# Shaping a nanobody against the copper transporter HMA5

The target is a portion of HMA5, a probable copper-transporting ATPase. Its site consists mostly of strands, with adjoining loops.

Target sequence: MAAMGGSGSSHRLGRASLVGKYLEVLAKGKTSDAIAKLMNLTPDTAILLTLDSEGNVVGEEEIDSRLIQKNDVIKIIPSAKVASDGLVIWGQSHVNESMITGEARPVAKRKGDTVIGGTMNENGVACTRQL

Starting nanobody: QVQLQESGGGLVQAGGSLRLSCAASGSISRLAIMGWYRQAPGKLRELVAAITSSGSTDYADSVKGRFTISRDNAKNTVYLQMNSLKAEDTAVYYCNAARFLPDDYYDYWGQGTQVTVSS

Computed backbone of the complex, before any changes:
């Protein structure tokens, strides 16, 4: 965990910051309730694309999902969990939404479709603008 | 307004190689992502490979280690080097590109080029 945290990211709290918060709670000798909360706070990650003012992708960074902000552009790769709700702006995939709808059949997603956080991307790649 | 022209498809024996090219033309100066999808008869279109303007790549698991995507940003051209081809790679390959503008997101598709791998 700490080794994964590296130095902080360029434009928001980095993994080191979240790992640091996590370690701070542990170091304070917290109760079993606090430990249970920490287990529920195990972070998922997302791939943030950094765009310049002309729309070029100039960077790509894995961030803690809890750091995602509205209008961030997130790339969803094969087999990745959809980190938060978003509008597909590029790409195509099928997404397993059974945890939401109960339907086992994956749902096709393409530009203009909404993806729901907590669902599971299958074999495609998509870029989404966060809602 | 953006046109994508694929080239390089054809018939090749299993184990062989092909190199696909896709040139973008028209009223564009910026393509955030370019890539390749494929569709075999009776199957859904699937990602093969994608590359961002910063050079980051993604590949379908079925082609990792055999296919390499690259791009020339100055020419708005993307390439797919396909090595160790298998019969299962037989498909129409489509070039795709994305342009991200502050208020709009565009994607573009080529007409496709047939790749046929025979034994």
């Amino acid at each position: 965990m700490a080794a994964m945290g590296g130095s902080g990211s360029s434009h928001r709290l980095g993994r080191a910051s979240l790992v640091g918060k996590y370690l701070e709670v542990l170091a304070k000798g917290k109760t079993s309730d606090a430990i249970a909360k920490l287990m529920n706070l195990t972070p998922d990650t997302a791939i943030l694309l950094t765009l310049d003012s002309e729309g070029n992708v100039v960077g790509e960074e894995e961030i803690d999902s809890r750091l995602i902000q509205k209008n961030d552009v997130i790339k969803i790769i094969p087999s990745a969990k959809v980190a938060s709700d978003g509008l597909v702006i590029w790409g195509q995939s099928h997404v397993n939404e059974s945890m939401i709808t109960g339907e086992a059949r994956p749902v096709a997603k393409r530009k203009g479709d909404t993806v729901i956080g907590g669902t599971m991307n299958e074999n495609g790649v998509a870029c989404t603008r966060q809602l | 307004q953006v046109q994508l022209q694929e080239s390089g498809g054809g018939l090749v024996q299993a184990g062989g190689s092909l190199r696909l090219s896709c040139a973008a033309s028209g009223s564009i100066s910026r393509l955030a992502i370019m890539g390749w999808y494929r569709q075999a008869p009776g199957k859904l279109r699937e990602l093969v490979a994608a590359i961002t303007s910063s050079g980051s790549t993604d590949y379908a698991d079925s082609v990792k280690g055999r296919f390499t995507i690259s791009r020339d940003n100055a020419k708005n051209t993307v390439y797919l080097q396909m090595n160790s081809l298998k019969a299962e790679d037989t498909a129409v390959y489509y070039c795709n590109a994305a342009r991200f503008l502050p208020d709009d997101y565009y994607d573009y598709w080529g007409q496709g080029t047939q790749v046929t791998v025979s034994s």

All structures and binding outcomes here are computed, not measured. Numbering runs sequentially along each chain, without an antibody scheme.

The target presents Trp90 and hydrophobic neighbours, a stretch from Glu54 to Glu60, and positively charged Lys75, Lys111 and Arg129. The nanobody meets them with its framework and its loops, CDR1 to CDR3. Each round mutates the baseline, the best design so far.

## Glutamine in place of Ala50, aspartate in place of Ser53

Is predicted binding lower or higher after these CDR2 mutations? Much lower. In the baseline, Ala50 rests against target Trp90 and Ser53 hydrogen-bonds to the backbone of target Val57. The variant cannot be placed reliably, and either mutation could be responsible.

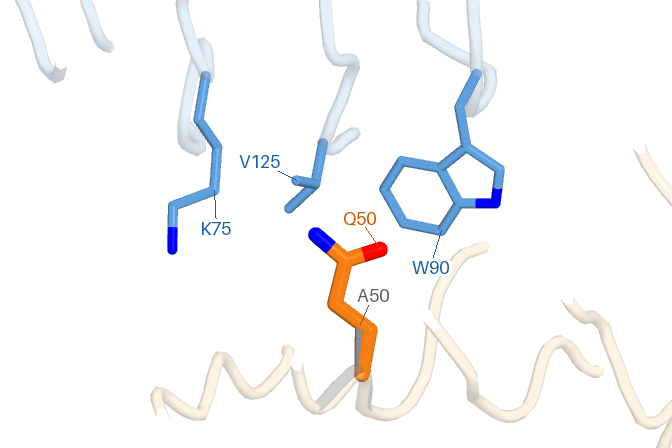
Glutamine (orange) in place of Ala50 (gray), overlaid on the earlier pose, with target Lys75, Trp90 and Val125 (blue). In every panel, a dashed line is a polar contact in that particular model; the description keeps to bonds found in a majority of the models.

## Glutamine in place of Asn96

How does this CDR3 mutation change engagement with the target? It weakens predicted engagement. Both amides hydrogen-bond to target Trp90, so the contacts leave the loss unexplained.

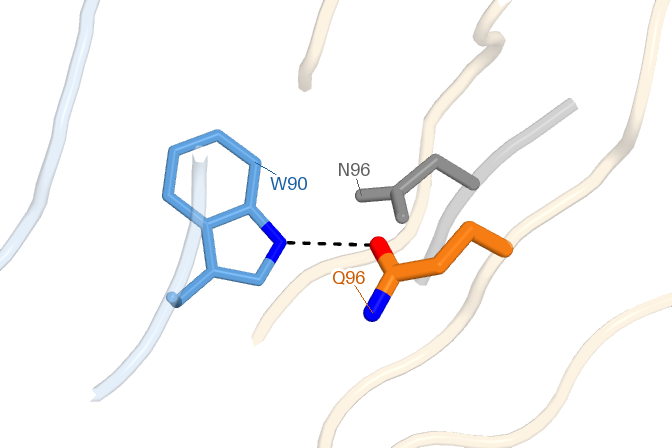
Glutamine in place of Asn96, with target Trp90.

## Aspartate in place of Asn96

Is it true that aspartate here changes binding very little? No, modelled binding deteriorates. Aspartate keeps the hydrogen bond to target Trp90 and adds packing, but binder Tyr105 loses its backbone bond to target Lys111 and its contact with target Arg129. Since glutamine also does worse, the position may prefer a short, neutral side chain.

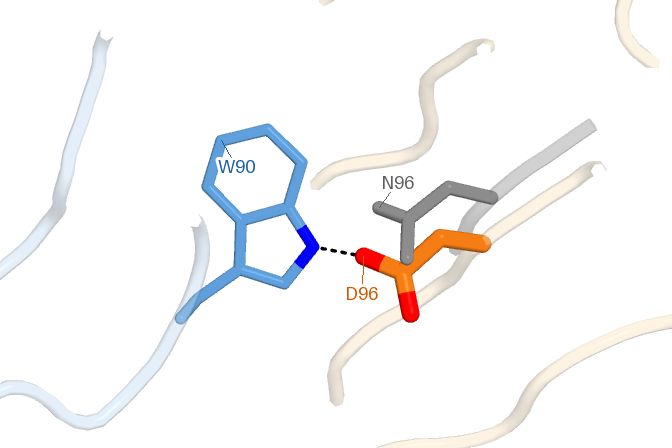
Aspartate in place of Asn96, with target Trp90.

## Isoleucine in place of Thr52

Would you judge this CDR2 variant a better or a worse binder? It is predicted to be far worse. Threonine lies against target Val57, while isoleucine yields no dependable complex. The added bulk or the missing hydroxyl may be the cause.

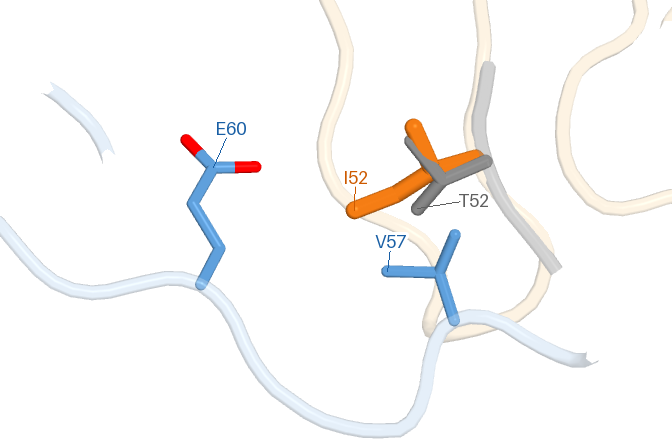
Isoleucine in place of Thr52, with target Val57 and Glu60.

## Glycine in place of Ala50, glutamine in place of Phe100

Keep this pair or toss it? Toss it, as predicted binding falls sharply. Ala50 touches target Trp90, and Phe100 in CDR3 nestles among target Leu51, Ile89, Trp90 and Cys127. The variant's placement is uncertain. Both mutations remove nonpolar surface, a plausible cost, but their effects cannot be separated.

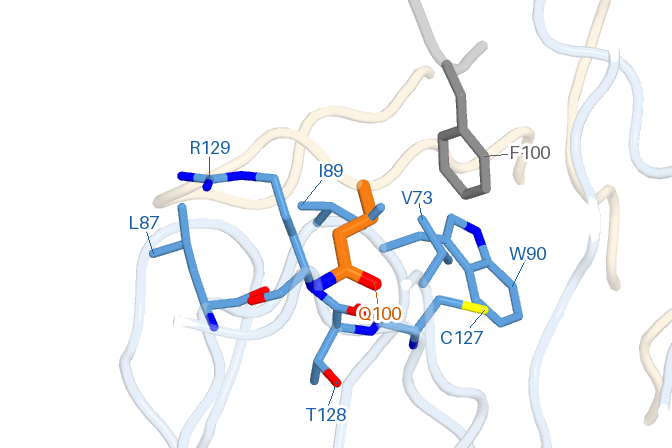
Glutamine in place of Phe100, overlaid on the earlier pose, with target Val73, Ile89, Trp90 and Cys127.

## Valine in place of Ile33

Does binding fall or rise with this CDR1 mutation? It falls in the prediction. Both residues touch target Trp90, though the smaller valine may cover it less fully. CDR3 contacts also shift: Leu101 and Pro102 gain backbone bonds to target Arg129, while Tyr105 loses touch with that arginine and its bond to target Lys111.

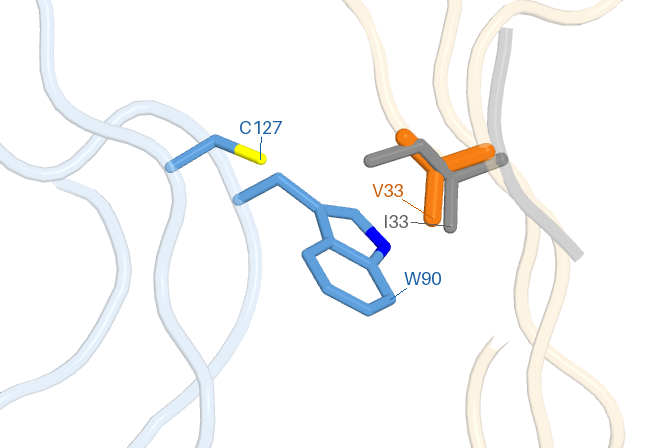
Valine in place of Ile33, with target Trp90 and Cys127.

## Leucine in place of Ala50

What does leucine here do to engagement? It greatly weakens computed engagement, leaving no trustworthy pose. Alanine's methyl group already reaches target Trp90, so a larger side chain probably lacks room.

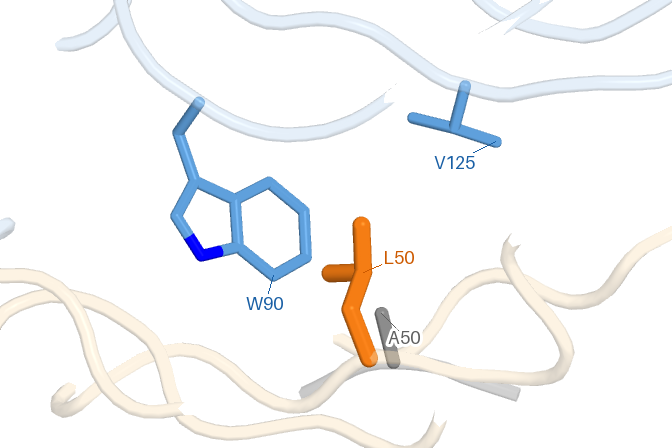
Leucine in place of Ala50, with target Trp90 and Val125.

## Glycine in place of Ser56

True or false: this CDR2 mutation hardly affects binding? False: predicted binding improves, and the variant becomes the baseline. Serine's hydrogen bond to target Glu60 gives way to one from glycine's backbone. Binder Thr52 and Ser54 now bond to that glutamate too, and Ser54 gains contact with target Val57. Glycine's flexibility may let the loop close around the carboxylate.

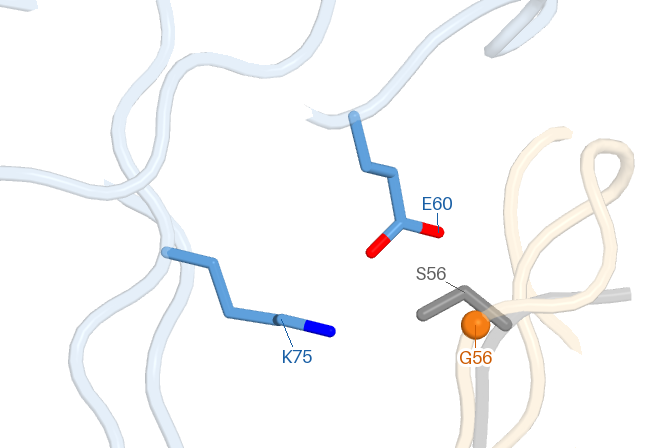
Glycine in place of Ser56, with target Glu60 and Lys75.

## Isoleucine in place of Ser54

Does isoleucine here make a better or a worse binder? A far worse one, by prediction. Serine hydrogen-bonds to target Glu60 and pairs backbone to backbone with target Val57. Isoleucine lies along target Val57, Val58 and Gly59 but makes neither bond, suggesting that packing cannot replace them.

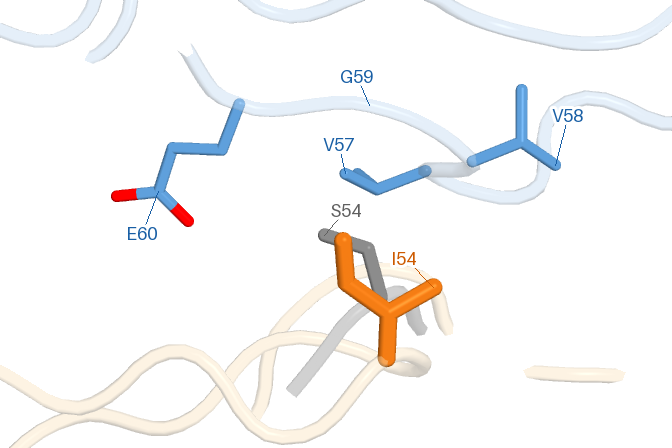
Isoleucine in place of Ser54, with target Val57 through Glu60.

## Aspartate in place of Ser54, tyrosine in place of Gly56

Should these mutations stay or go? They go, because modelled binding is much worse. Both original residues bond to target Glu60, and the variant has no convincing placement. Aspartate might repel the glutamate, or tyrosine might distort the loop.

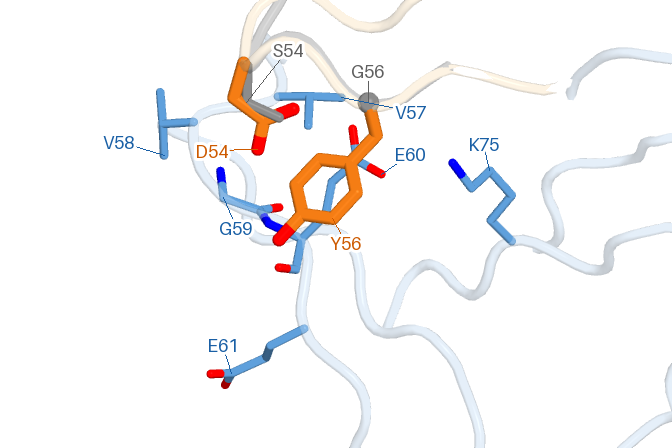
Aspartate and tyrosine in place of Ser54 and Gly56, overlaid on the earlier pose, with target Val57, Glu60 and Lys75.

## Tyrosine in place of Ile33, glutamine in place of Tyr106

Is binding lower or higher with this pair? It is predicted to be far lower. The new tyrosine keeps contact with target Trp90 and reaches target Cys127, while binder position 106 only grazes target Lys111 either way. Binder Thr52 and Ser54 lose their bonds to target Glu60. The larger ring may displace CDR2, though neither mutation is tested alone.

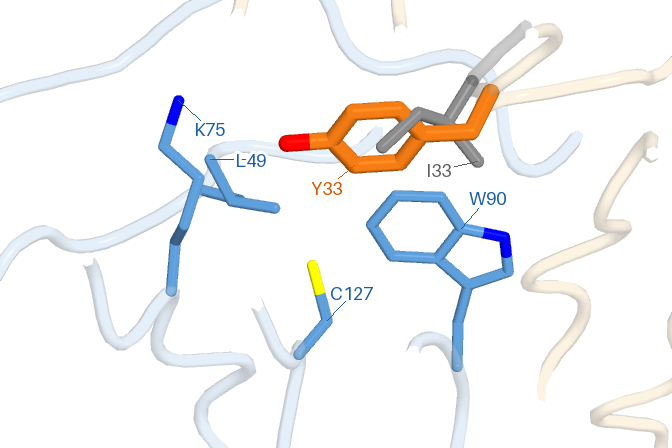
Tyrosine in place of Ile33, with target Leu49, Lys75, Trp90 and Cys127.

## Valine in place of Phe100, asparagine in place of Tyr105

How do these CDR3 mutations alter engagement? Expected engagement weakens severely, and the pose becomes uncertain. In the baseline, Phe100 sits in the target's hydrophobic patch and Tyr105 leans on target Ile89 and Lys111. Removing both rings probably sacrifices packing, with each one's share unknown.

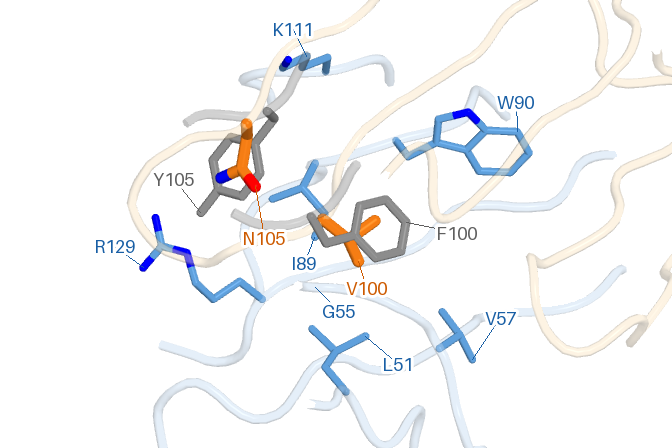
Valine and asparagine in place of Phe100 and Tyr105, with target Leu51, Ile89, Trp90 and Lys111.

## Tyrosine in place of Asp58

Is it true that binding stays much the same after this CDR2 mutation? No, predicted binding drops steeply. Aspartate forms a salt bridge with target Lys75. Tyrosine touches target Pro78 and Val125 but gives up that bridge, which likely matters. Binder Leu47 also loses contact with target Val125.

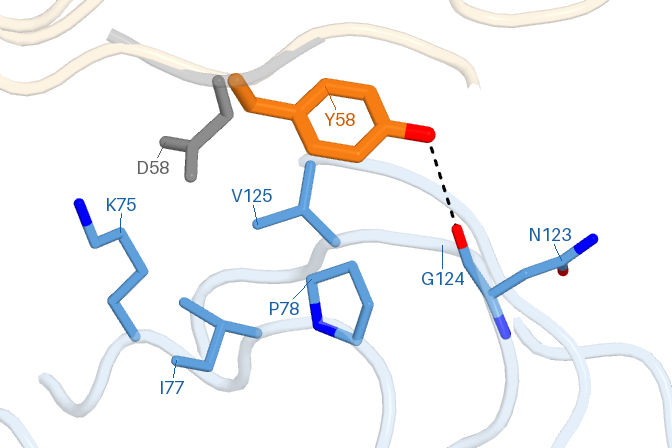
Tyrosine in place of Asp58, with target Lys75, Pro78 and Val125.

## Valine in place of Leu101

Would you expect a better or a worse binder from this CDR3 mutation? The prediction is far worse, with no reliable complex. Leu101 bonds to target Arg129 through its backbone, which valine could also do, so that contact does not explain the result.

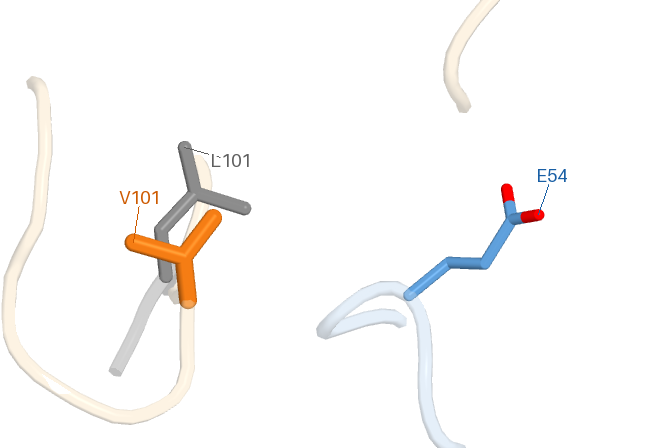
Valine in place of Leu101, with target Glu54.

## Glutamate in place of Asp58

Keep glutamate here or toss it? Keep it: computed binding improves, and it joins Gly56 in the baseline. Both acids touch target Lys75 and Val125 and form a salt bridge with the lysine. The contacts show no clear cause, though the longer side chain may reach more comfortably.

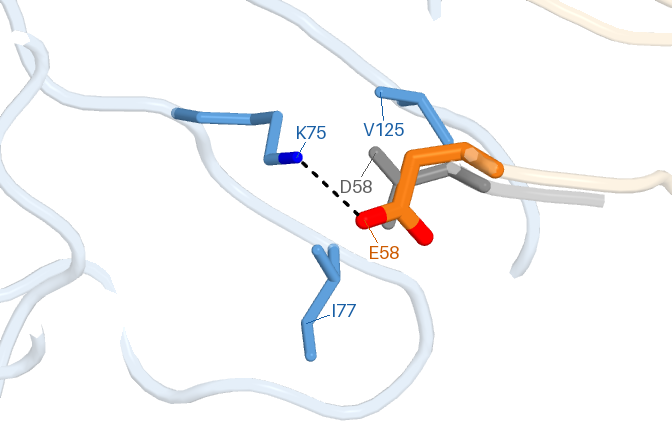
Glutamate in place of Asp58, with target Lys75, Ile77 and Val125.

## Serine in place of Arg30, glutamate in place of Asp107

Does this pair lower or raise binding? It raises predicted binding, and both mutations enter the baseline. In CDR1, serine retains arginine's contact with target Asn56 and adds a hydrogen bond to the backbone of target Glu54. In CDR3, glutamate preserves the salt bridge to target Lys111 and adds packing against it and target Trp90. Either or both may supply the gain.

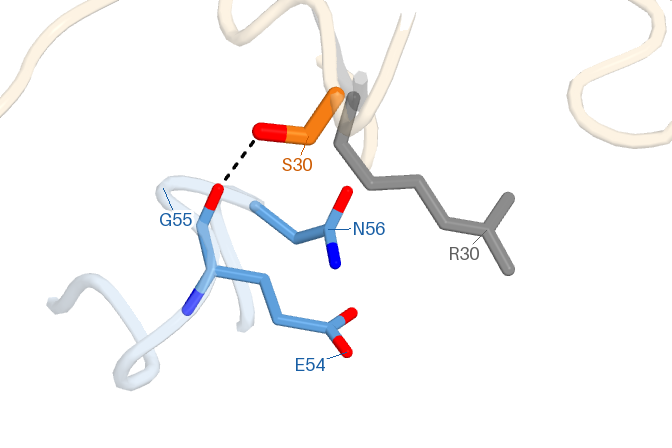
Serine in place of Arg30, with target Glu54, Gly55 and Asn56.

## Glutamate in place of Pro102

How does engagement respond to this CDR3 mutation? It weakens greatly in the model, so the baseline stands. Both residues merely brush target Arg129, yet binder Leu101 loses its bond to that arginine, and binder Glu107 loses its packing and salt bridge with target Lys111. Proline's rigidity may hold the loop in shape.

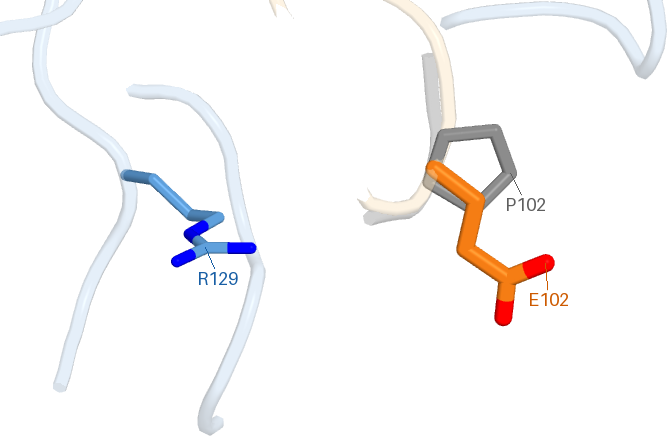
Glutamate in place of Pro102, with target Arg129.

## What this target wants

The best design carries Ser30, Gly56, Glu58 and Glu107. It is predicted to bind far better than the starting nanobody, with a confidently modelled interface.

Final sequence: QVQLQESGGGLVQAGGSLRLSCAASGSISSLAIMGWYRQAPGKLRELVAAITSSGGTEYADSVKGRFTISRDNAKNTVYLQMNSLKAEDTAVYYCNAARFLPDDYYEYWGQGTQVTVSS

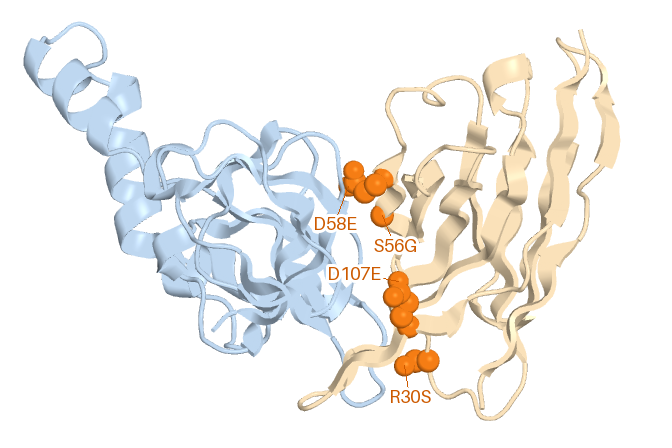
The final complex, with the target pale blue, the binder pale orange and the mutated side chains as orange spheres.

The predictions favor a close fit around target Trp90, with the binder supplying isoleucine at 33, a small alanine at 50 and a short, neutral asparagine at 96. Binder Phe100 and Tyr105 cover the neighbouring hydrophobic surface and appear worth keeping, although that evidence comes from paired mutations.

On the polar surface, they favor binder Thr52, Ser54 and Gly56 as hydrogen-bond partners for target Glu60, and glutamate at 58 facing target Lys75. Serine at 30 beside the target's loop and glutamate at 107 facing target Lys111 are favored as a pair.

They disfavor bulk at binder position 50, hydrophobic replacements at 52 and 54, and trading the acid at 58 for a ring. They also argue for preserving binder Leu101 and Pro102, whose side chains make little contact but may position the residues that do.